# Supplementary Note: Substitutions in a Minibinder Facing the Tryptophan-Rich Helices of an ArsR Family Regulator

The most distinctive feature of this site is a tryptophan on a target helix, a broad aromatic surface with acidic and basic residues close by. The target is a bacterial ArsR family transcriptional regulator, a DNA-binding protein. The binder is a three-helix minibinder of 66 residues.

Target sequence: MMLSSRKSAMTVLGSCASPVDIWKPFGYIKRNQMVPKRYKQRDAVFRAISDPTRREILSILRNGQQTVGQIAENFRMSRPAISKHLRLLHSAGLVSTRKRGTANLCSLDAEPLRVVDEWVQDYETFWSDSLQALKRHMEEKQ

Starting binder sequence: SVFETFRMAIEYAKEIWNLPNEEAIRLLEEFKGIVEEALRRDGGPYARYYRQMISLIDEIIEVARQ

Computed backbone of the complex, before any changes:
């Protein structure tokens, strides 16, 4: 078994850049199709979480609602820079805001992250199919 | 990572495809050990996938032993 030790971490690119054999069923179907609406929704979430700062913002919000200023305290960045990240997360549906008195509180909305889980489950299908095919093959050669 | 084990399942299936059953069992047990180690280290959110994989590996070993 040859494992490339290069970059096994899937940065959740959605591109599946190198998996030739394990992507065959779906990759071939979609190579020159117009981008469907559901594909754009998945792409928006993956794009939003591809940035390390935005992933850290989500991690912070797991611990509770915070203002933009409170979030910014965790970074060496200006508040406008943090606000830009928050707008991108909001556009992907991952962050919402709520008024509490005069403050706007940012909250994590994790529901759109289901597209990441579904994407991982697509990998599960490929390995399961491969092992089941091996099982059938061995049954037949008995 | 969990993706590494997914890729390994595909590659082991290819490597085992034309092997004698005794050699296939050895490789399947080697791979099962790797997945069991992954379950111990990274089992939390991915435990379901590792357990499913181990179960299927065991089914294949059972077939090979018949």
């Amino acid at each position: 078994m040859m494992l490339s030790s290069r970059k096994s971490a899937m940065t959740v690119l959605g591109s599946c850049a190198s998996p030739v054999d394990i992507w065959k069923p779906f990759g071939y179907i979609k190579r020159n199709q117009m981008v469907p609406k559901r594909y754009k929704q998945r792409d928006a979430v993956f794009r939003a979480i591809s940035d390390p700062t935005r992933r850290e913002i989500l991690s912070i919000l797991r611990n509770g609602q915070q203002t933009v200023g409170q979030i910014a305290e965790n970074f060496r960045m200006s508040r406008p820079a943090i606000s830009k990240h928050l707008r991108l997360l909001h556009s992907a549906g991952l962050v919402s805001t709520r008024k509490r008195g005069t403050a706007n509180l940012c909250s994590l909305d994790a529901e759109p992250l289901r597209v990441v889980d579904e994407w991982v489950q697509d990998y599960e299908t490929f390995w399961s199919d491969s092992l089941q095919a091996l099982k059938r093959h061995m049954e037949e050669k008995q | 990572s969990v993706f590494e084990t997914f890729r390994m399942a595909i590659e082991y299936a290819k490597e085992i495809w034309n092997l004698p059953n005794e050699e296939a069992i050895r490789l399947l047990e080697e791979f099962k050990g790797i997945v069991e180690e992954a379950l111990r280290r990274d089992g939390g959110p991915y435990a379901r996938y590792y357990r499913q994989m181990i179960s299927l590996i065991d089914e294949i070993i059972e077939v090979a032993r018949q």

That tryptophan is target Trp127. In the starting design, binder residues Phe6 and Ile10 (helix 1) and Gln52 and Met53 (helix 3) all lay against it. Every structure here was modelled, and every verdict on binding was likewise computed, from how a structure prediction model rated the interface; nothing was measured, and whether any design binds is unknown. Each design was compared with the best one so far, called the reference, which at first was the starting design.

## Helix 1 and helix 3 around Trp127

The first design carried p.Glu4Ala/p.Ile10Ala, both in binder helix 1. Glu4 had no steady contact with the target, whereas Ile10 met target Phe126 and Trp127. The pair was predicted to be neutral, and the reference stayed unchanged. Ala10 kept only a marginal contact with target Ser130, but the neighbouring binder Ala9 gained Trp127, which may have offset the loss.

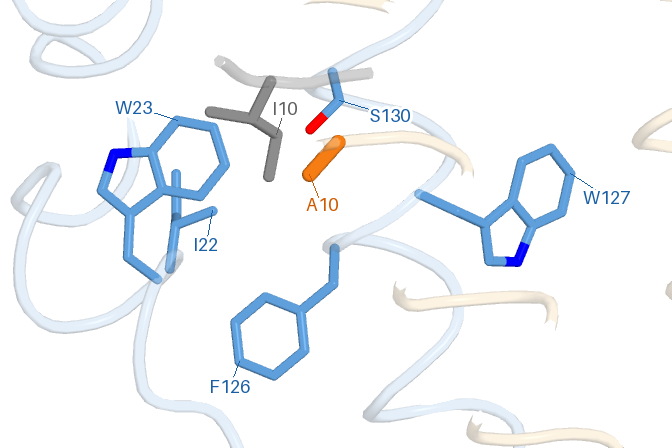
Close-up of p.Ile10Ala, with the old side chain in gray, the new one in orange and target residues, including Phe126, Trp127 and Ser130, in blue. Each close-up shows one of several predicted models, with close polar atoms joined by dashes; only those that persist from model to model count as bonds in the text.

Next came p.Lys14Glu/p.Val63Ile. Binder Lys14 (helix 1) made no steady contact; Val63 (helix 3) lay against target Lys135, Met138 and Glu139, and its backbone hydrogen-bonded Gln142. This design ranked level with the reference, which was kept. Ile63 retained all of these contacts and added packing on Gln142, as might be expected from so small a change in size.

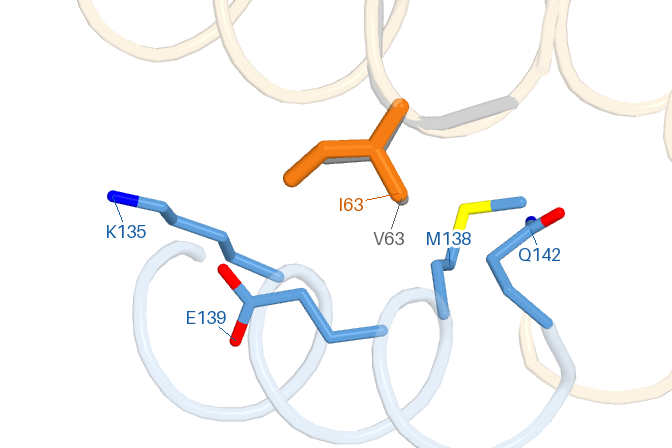
Close-up of p.Val63Ile near target Lys135, Met138, Glu139 and Gln142.

The design p.Phe3Leu/p.Ala64Val altered both ends of the interface. Binder Phe3 (helix 1) had touched target Met10, Trp119 and Val120; Ala64 (helix 3) had touched Met138. Predicted affinity was essentially unmoved, and the reference stood. Leu3 held on to Trp119 alone and Val64 still met Met138. Leucine probably kept enough hydrophobic character to serve at position 3.

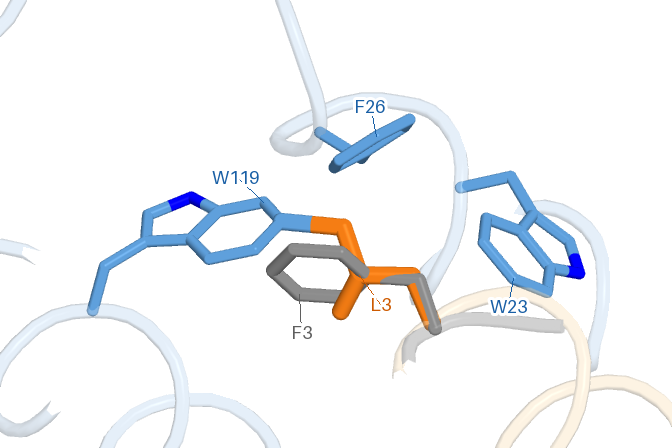
Close-up of p.Phe3Leu near target Trp23, Phe26 and Trp119.

In p.Phe6Trp/p.Ile60Phe, two hydrophobic residues were enlarged. Binder Phe6 had packed against target Val120, Tyr123 and Trp127, and Ile60 (helix 3) against Leu131, Leu134 and Lys135. The design was far inferior by the score and was not adopted. The model could no longer place the binder with confidence, so no new contacts can be read. Excess bulk is a plausible cause, though the two substitutions were not separated.

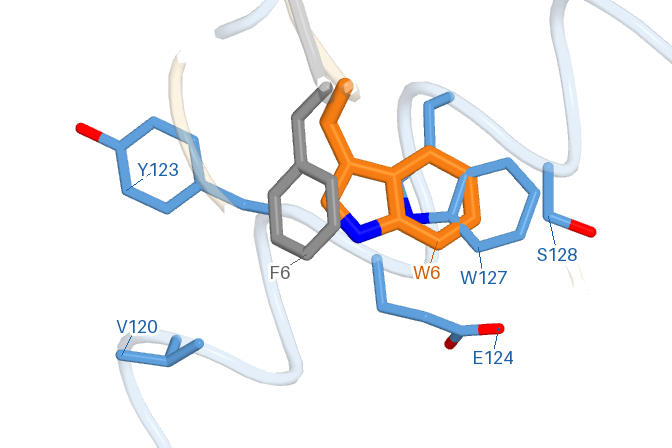
Close-up of p.Phe6Trp near target Val120, Tyr123, Glu124 and Trp127.

## The far end of helix 1, around His137

The following design, p.Glu4Ser/p.Trp17Lys, left the contact-free Glu4 for serine and replaced a well-connected tryptophan. Binder Trp17, in helix 1, had packed on target Ala133, Leu134 and His137 and had hydrogen-bonded His137 through both backbone and side chain. The outcome was again neutral, with no change of reference. Lys17 kept the backbone hydrogen bond and some packing on His137, and Ser4 met target Val12. The pose shifted, bringing binder Asn21 into a hydrogen bond with Lys141 and Arg48 into a salt bridge with Glu124; these polar gains may have compensated.

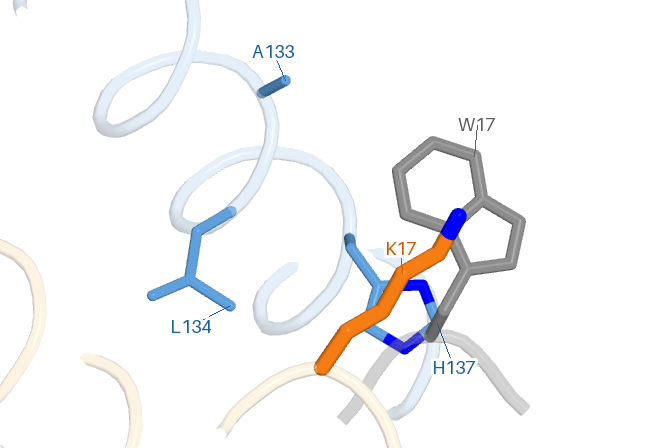
Close-up of p.Trp17Lys near target Ala133, Leu134 and His137.

With p.Ala13Val/p.Ile16Met, two neighbouring helix 1 positions changed together. Binder Ala13 had touched target Ser130 and Leu134, and Ile16 had touched Leu134. Neither gain nor loss of note was predicted, and the reference was retained. Val13 added Leu131, while Met16 stayed on Leu134. All four side chains are nonpolar, which may be why the exchange was tolerated.

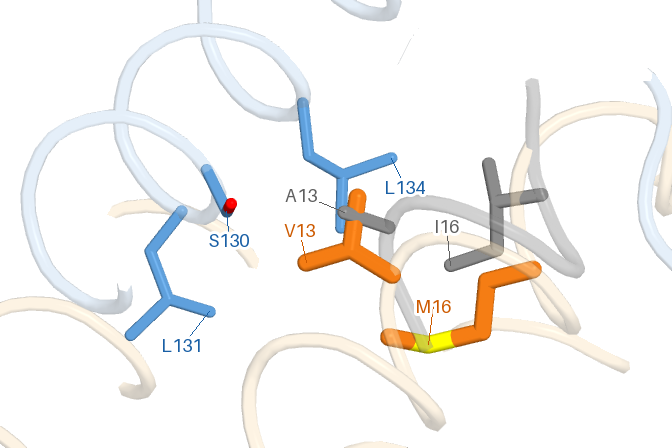
Close-up of p.Ala13Val/p.Ile16Met near target Ser130, Leu131 and Leu134.

## The start of helix 1, around Trp119 and Tyr123

The design p.Phe3Asn/p.Phe6Ala removed two aromatic rings from binder helix 1. Phe3 had packed on target Met10, Trp119 and Val120, and Phe6 on Val120, Tyr123 and Trp127. It outperformed the reference in silico and replaced it. Asn3 now met Trp23 and Tyr123, with a hydrogen bond to the latter, and Ala6 met Tyr123. The pose shifted: binder Val2 reached Trp119 and Tyr123, and Tyr46 reached Val120. Smaller side chains may have allowed this closer fit, but the share of each is unknown.

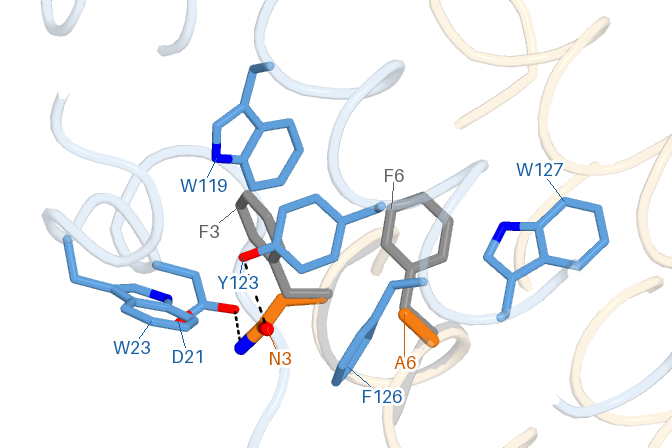
Close-up of p.Phe3Asn/p.Phe6Ala near target Trp23, Trp119, Tyr123 and Trp127.

From this new reference, p.Asn3Tyr/p.Trp17Phe was tested. Asn3 had its contacts with target Trp23 and Tyr123, and Trp17 its packing and hydrogen bonds around His137. The design ranked worse, so the reference held. Tyr3 moved to Trp119, and Val2 lost both Trp119 and Tyr123. Phe17 kept the backbone hydrogen bond and packing on His137 but, lacking a polar side-chain group, could not replace tryptophan's other hydrogen bond.

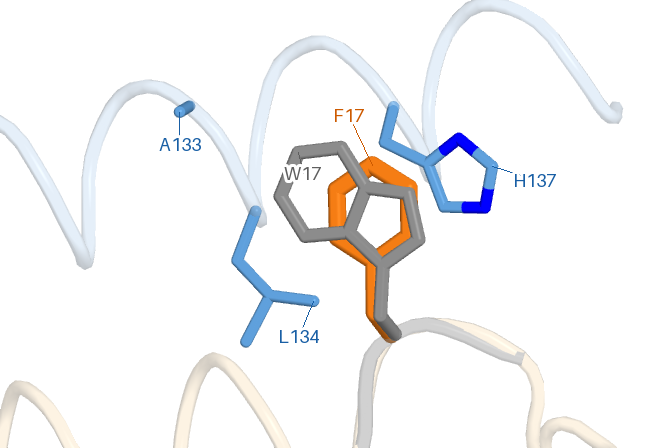
Close-up of p.Trp17Phe near target Ala133, Leu134 and His137.

A further design combined p.Ala9Asn/p.Tyr46Leu. Binder Ala9 (helix 1) had sat against target Trp127 and Leu131, and Tyr46, in the loop before helix 3, against Val116, Trp119 and Val120. Predicted affinity fell sharply, and the design was set aside. The binder was no longer confidently placed. Polar asparagine beside a hydrophobic pair and the loss of an aromatic ring are both possible reasons.

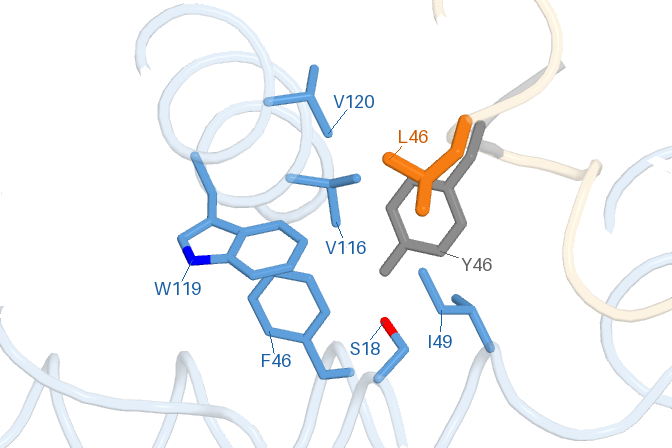
Close-up of p.Tyr46Leu near target Val116, Trp119 and Val120.

## Helix 3 facing Asp117, Glu124 and Lys135

In p.Arg48Asn/p.Gln52Lys, two polar residues of binder helix 3 were exchanged. Arg48 had formed a salt bridge with target Glu124, and Gln52 had packed on Trp127. The result was far superior by the score, and this design became the reference. Lys52 took over the salt bridge with Glu124 while still covering Trp127, and Asn48 hydrogen-bonded Asp117. The backbones of binder Gly43 and Gly44 also gained hydrogen bonds to Ser59, and that of Gly43 to Arg62. Serving both acidic residues at once is a likely contributor.

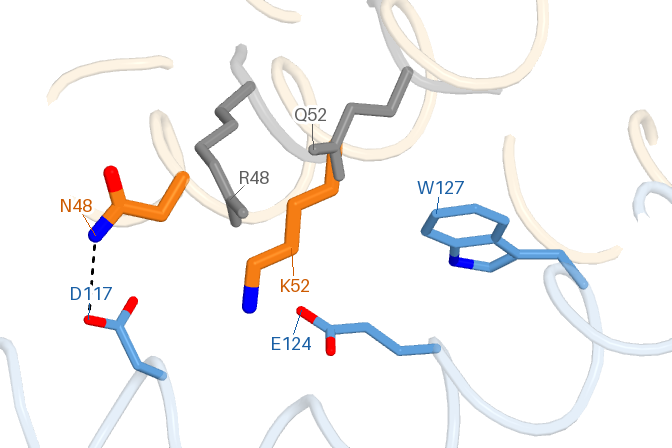
Close-up of p.Arg48Asn/p.Gln52Lys near target Asp117, Glu124 and Trp127.

The next design, p.Glu4Ala/p.Glu59Asp, revisited the contact-free Glu4 and shortened Glu59 of helix 3, which had packed on and formed a salt bridge with target Lys135. It was scored as equivalent, and the reference did not change. Asp59 still packed on Lys135, but the salt bridge was gone, perhaps because aspartate is shorter; its loss had little predicted cost.

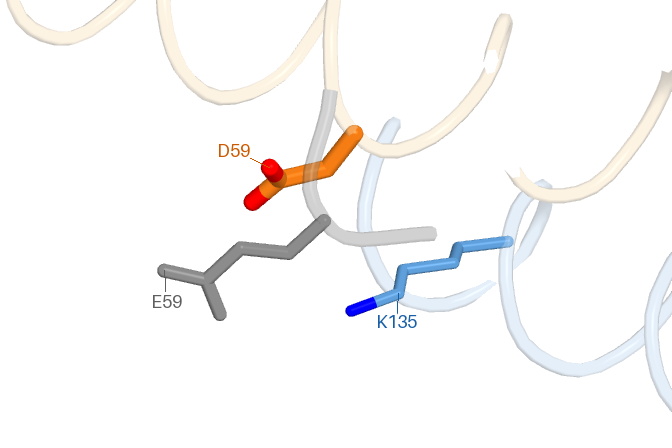
Close-up of p.Glu59Asp near target Lys135.

## The loop before helix 3, around Ile49 and Arg55

The design p.Asn3Phe/p.Pro45Glu paired a helix 1 change with one in the loop. Asn3 had touched target Tyr123; Pro45 had packed on Ile49, Arg55 and Leu58. It underperformed by a wide margin in silico and was dropped. Phe3 gained Cys16 and Trp119, yet Glu45 had no steady contact and binder Asp42 lost its salt bridge with Arg55. A charged glutamate probably suited Ile49 and Leu58 poorly, though Phe3 may have contributed.

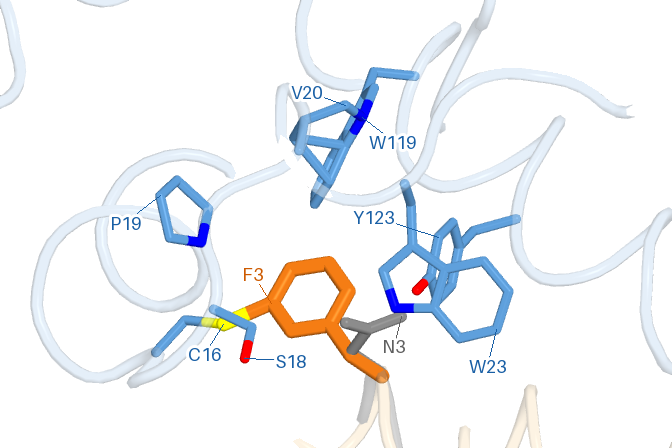
Close-up of p.Asn3Phe near target Cys16, Trp119 and Tyr123.

In p.Trp17Lys/p.Pro45Leu, the same loop proline became leucine, while Trp17 again gave up its place beside target Ala133, Leu134 and His137. The design was inferior by the score, leaving the reference in place. Leu45 kept Ile49 and Arg55 and exchanged Leu58 for Leu113; Lys17 kept only His137. Backbone hydrogen bonds from Gly43 to Arg62 and from Gly44 to Ser59 disappeared. Leucine is hydrophobic but lacks proline's rigidity, which may have mattered here.

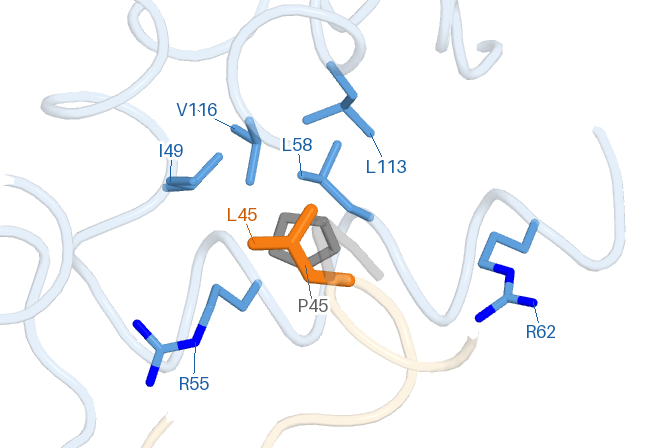
Close-up of p.Pro45Leu near target Ile49, Arg55, Leu58 and Leu113.

Two phenylalanines were then introduced with p.Leu28Phe/p.Asn48Phe. Binder Leu28 (helix 2) had only grazed target Leu134, while Asn48 had hydrogen-bonded Asp117. The pair was predicted to be strongly deleterious and was not carried forward. No trustworthy placement remained. Phenylalanine's side chain cannot hydrogen-bond Asp117 as asparagine's did, but Phe28 may also have been at fault.

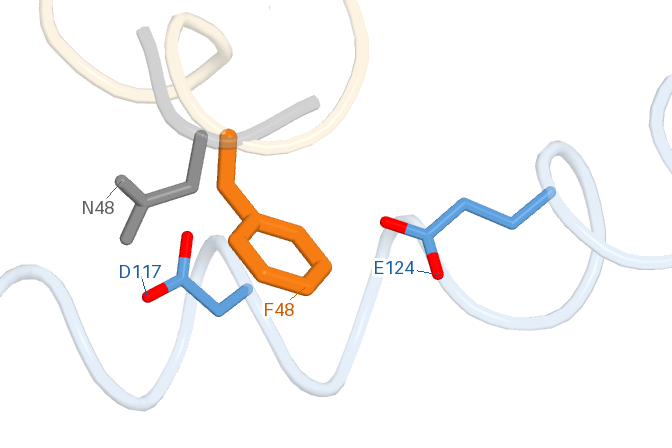
Close-up of p.Asn48Phe near target Asp117 and Glu124.

The design p.Asn3Phe/p.Trp17Phe put phenylalanine at both helix 1 positions, in place of the contacts with target Tyr123 and around His137. It ranked far worse, and the reference survived. Phe3 still met Tyr123, and Phe17 kept its backbone hydrogen bond and packing on His137, but contacts with Ala133 and Leu134 were lost, as were the glycine backbone hydrogen bonds to Ser59 and Arg62. The missing polar group of Trp17 may again have counted.

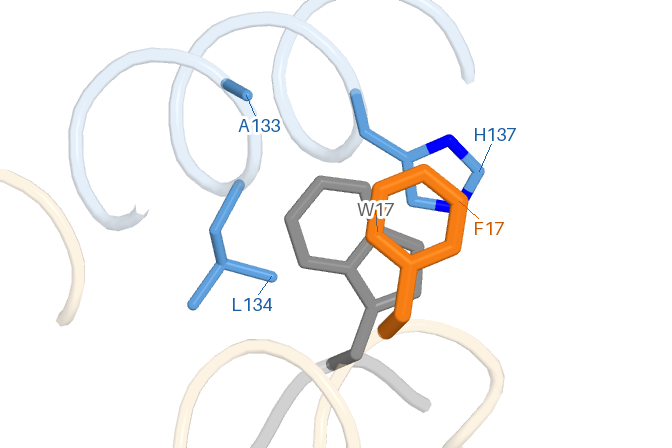
Close-up of p.Trp17Phe near target Ala133, Leu134 and His137.

Two tyrosines were replaced in p.Tyr46Val/p.Tyr49Leu. Tyr46 had packed on target Arg55, Val116 and Val120; Tyr49 (helix 3) on Val120, Tyr123, Glu124 and Trp127, with a hydrogen bond to Trp127. Predicted affinity dropped heavily, and the reference remained. Val46 had no steady contact, and Leu49 retained only Val120 and Glu124. Smaller side chains without hydroxyl groups could not supply the same reach or hydrogen bonding.

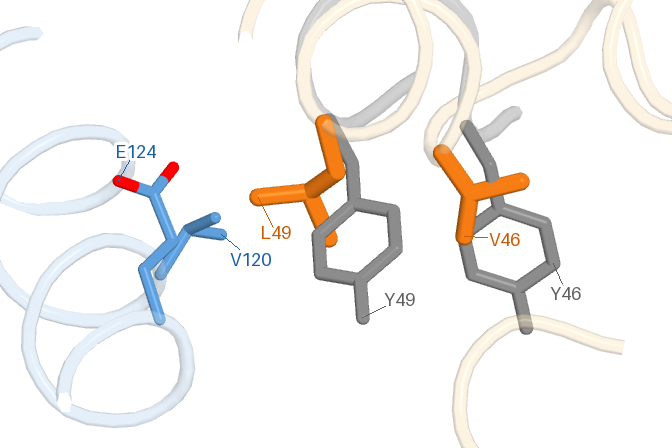
Close-up of p.Tyr46Val/p.Tyr49Leu near target Val120 and Glu124.

Finally, p.Thr5Ile/p.Ala47Gly was examined. Binder Thr5 (helix 1) had no steady contact, and Ala47, at the start of helix 3, had packed on target Arg62. The design was predicted to be beneficial and became the reference. Neither Ile5 nor Gly47 touched the target steadily, so the contacts do not explain the gain.

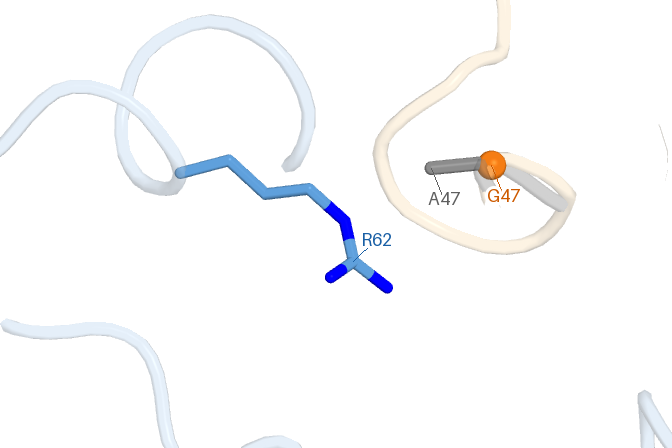
Close-up of p.Ala47Gly near target Arg62.

This last design was the overall best, ranking far better than the starting one. It carried Asn3, Ile5, Ala6, Gly47, Asn48 and Lys52.

Final binder sequence: SVNEIARMAIEYAKEIWNLPNEEAIRLLEEFKGIVEEALRRDGGPYGNYYRKMISLIDEIIEVARQ

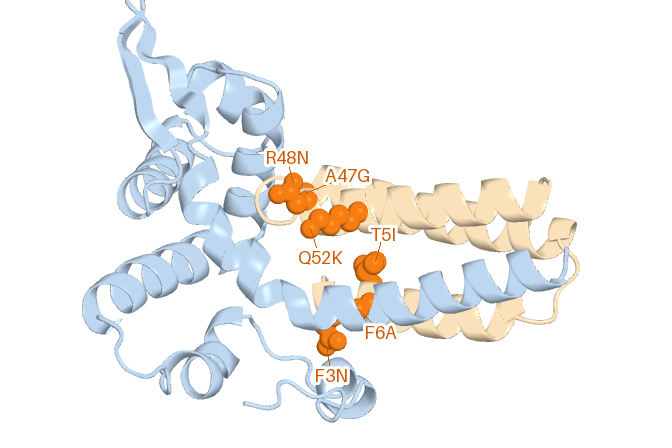
The whole final complex, with the target in pale blue, the binder in pale orange and the side chains that differ from the start as orange spheres.

## What this target wants from a binder

The predictions favored a binder that covers target Trp127 and Tyr123 while answering the charges around them. On helix 3, a lysine at position 52 suited Glu124 and Trp127, and a small polar asparagine at 48 suited Asp117; the two arrived together, so their shares are unresolved. Tyrosine at 49 and 46 was favored for aromatic packing, since every design that replaced either fell far behind, though always alongside another substitution.

In the loop, proline at 45 was preferred over glutamate or leucine, again with partner changes present. At the start of helix 1, small residues at 3 and 6 were favored together. Aromatic residues at 3 accompanied losses once the pose had shifted, although phenylalanine was part of the starting design. Tryptophan at 17 appeared worth keeping: lysine was neutral in the starting context, but later designs with lysine or phenylalanine there ranked lower.

Positions 13, 16, 63 and 64 accepted modest nonpolar exchanges, position 4 accepted alanine or serine, and position 59 accepted aspartate. The predictions advised against added bulk at 6 and 60 or at 28 and 48, and against asparagine at 9, with the caveat that none of these was tested alone.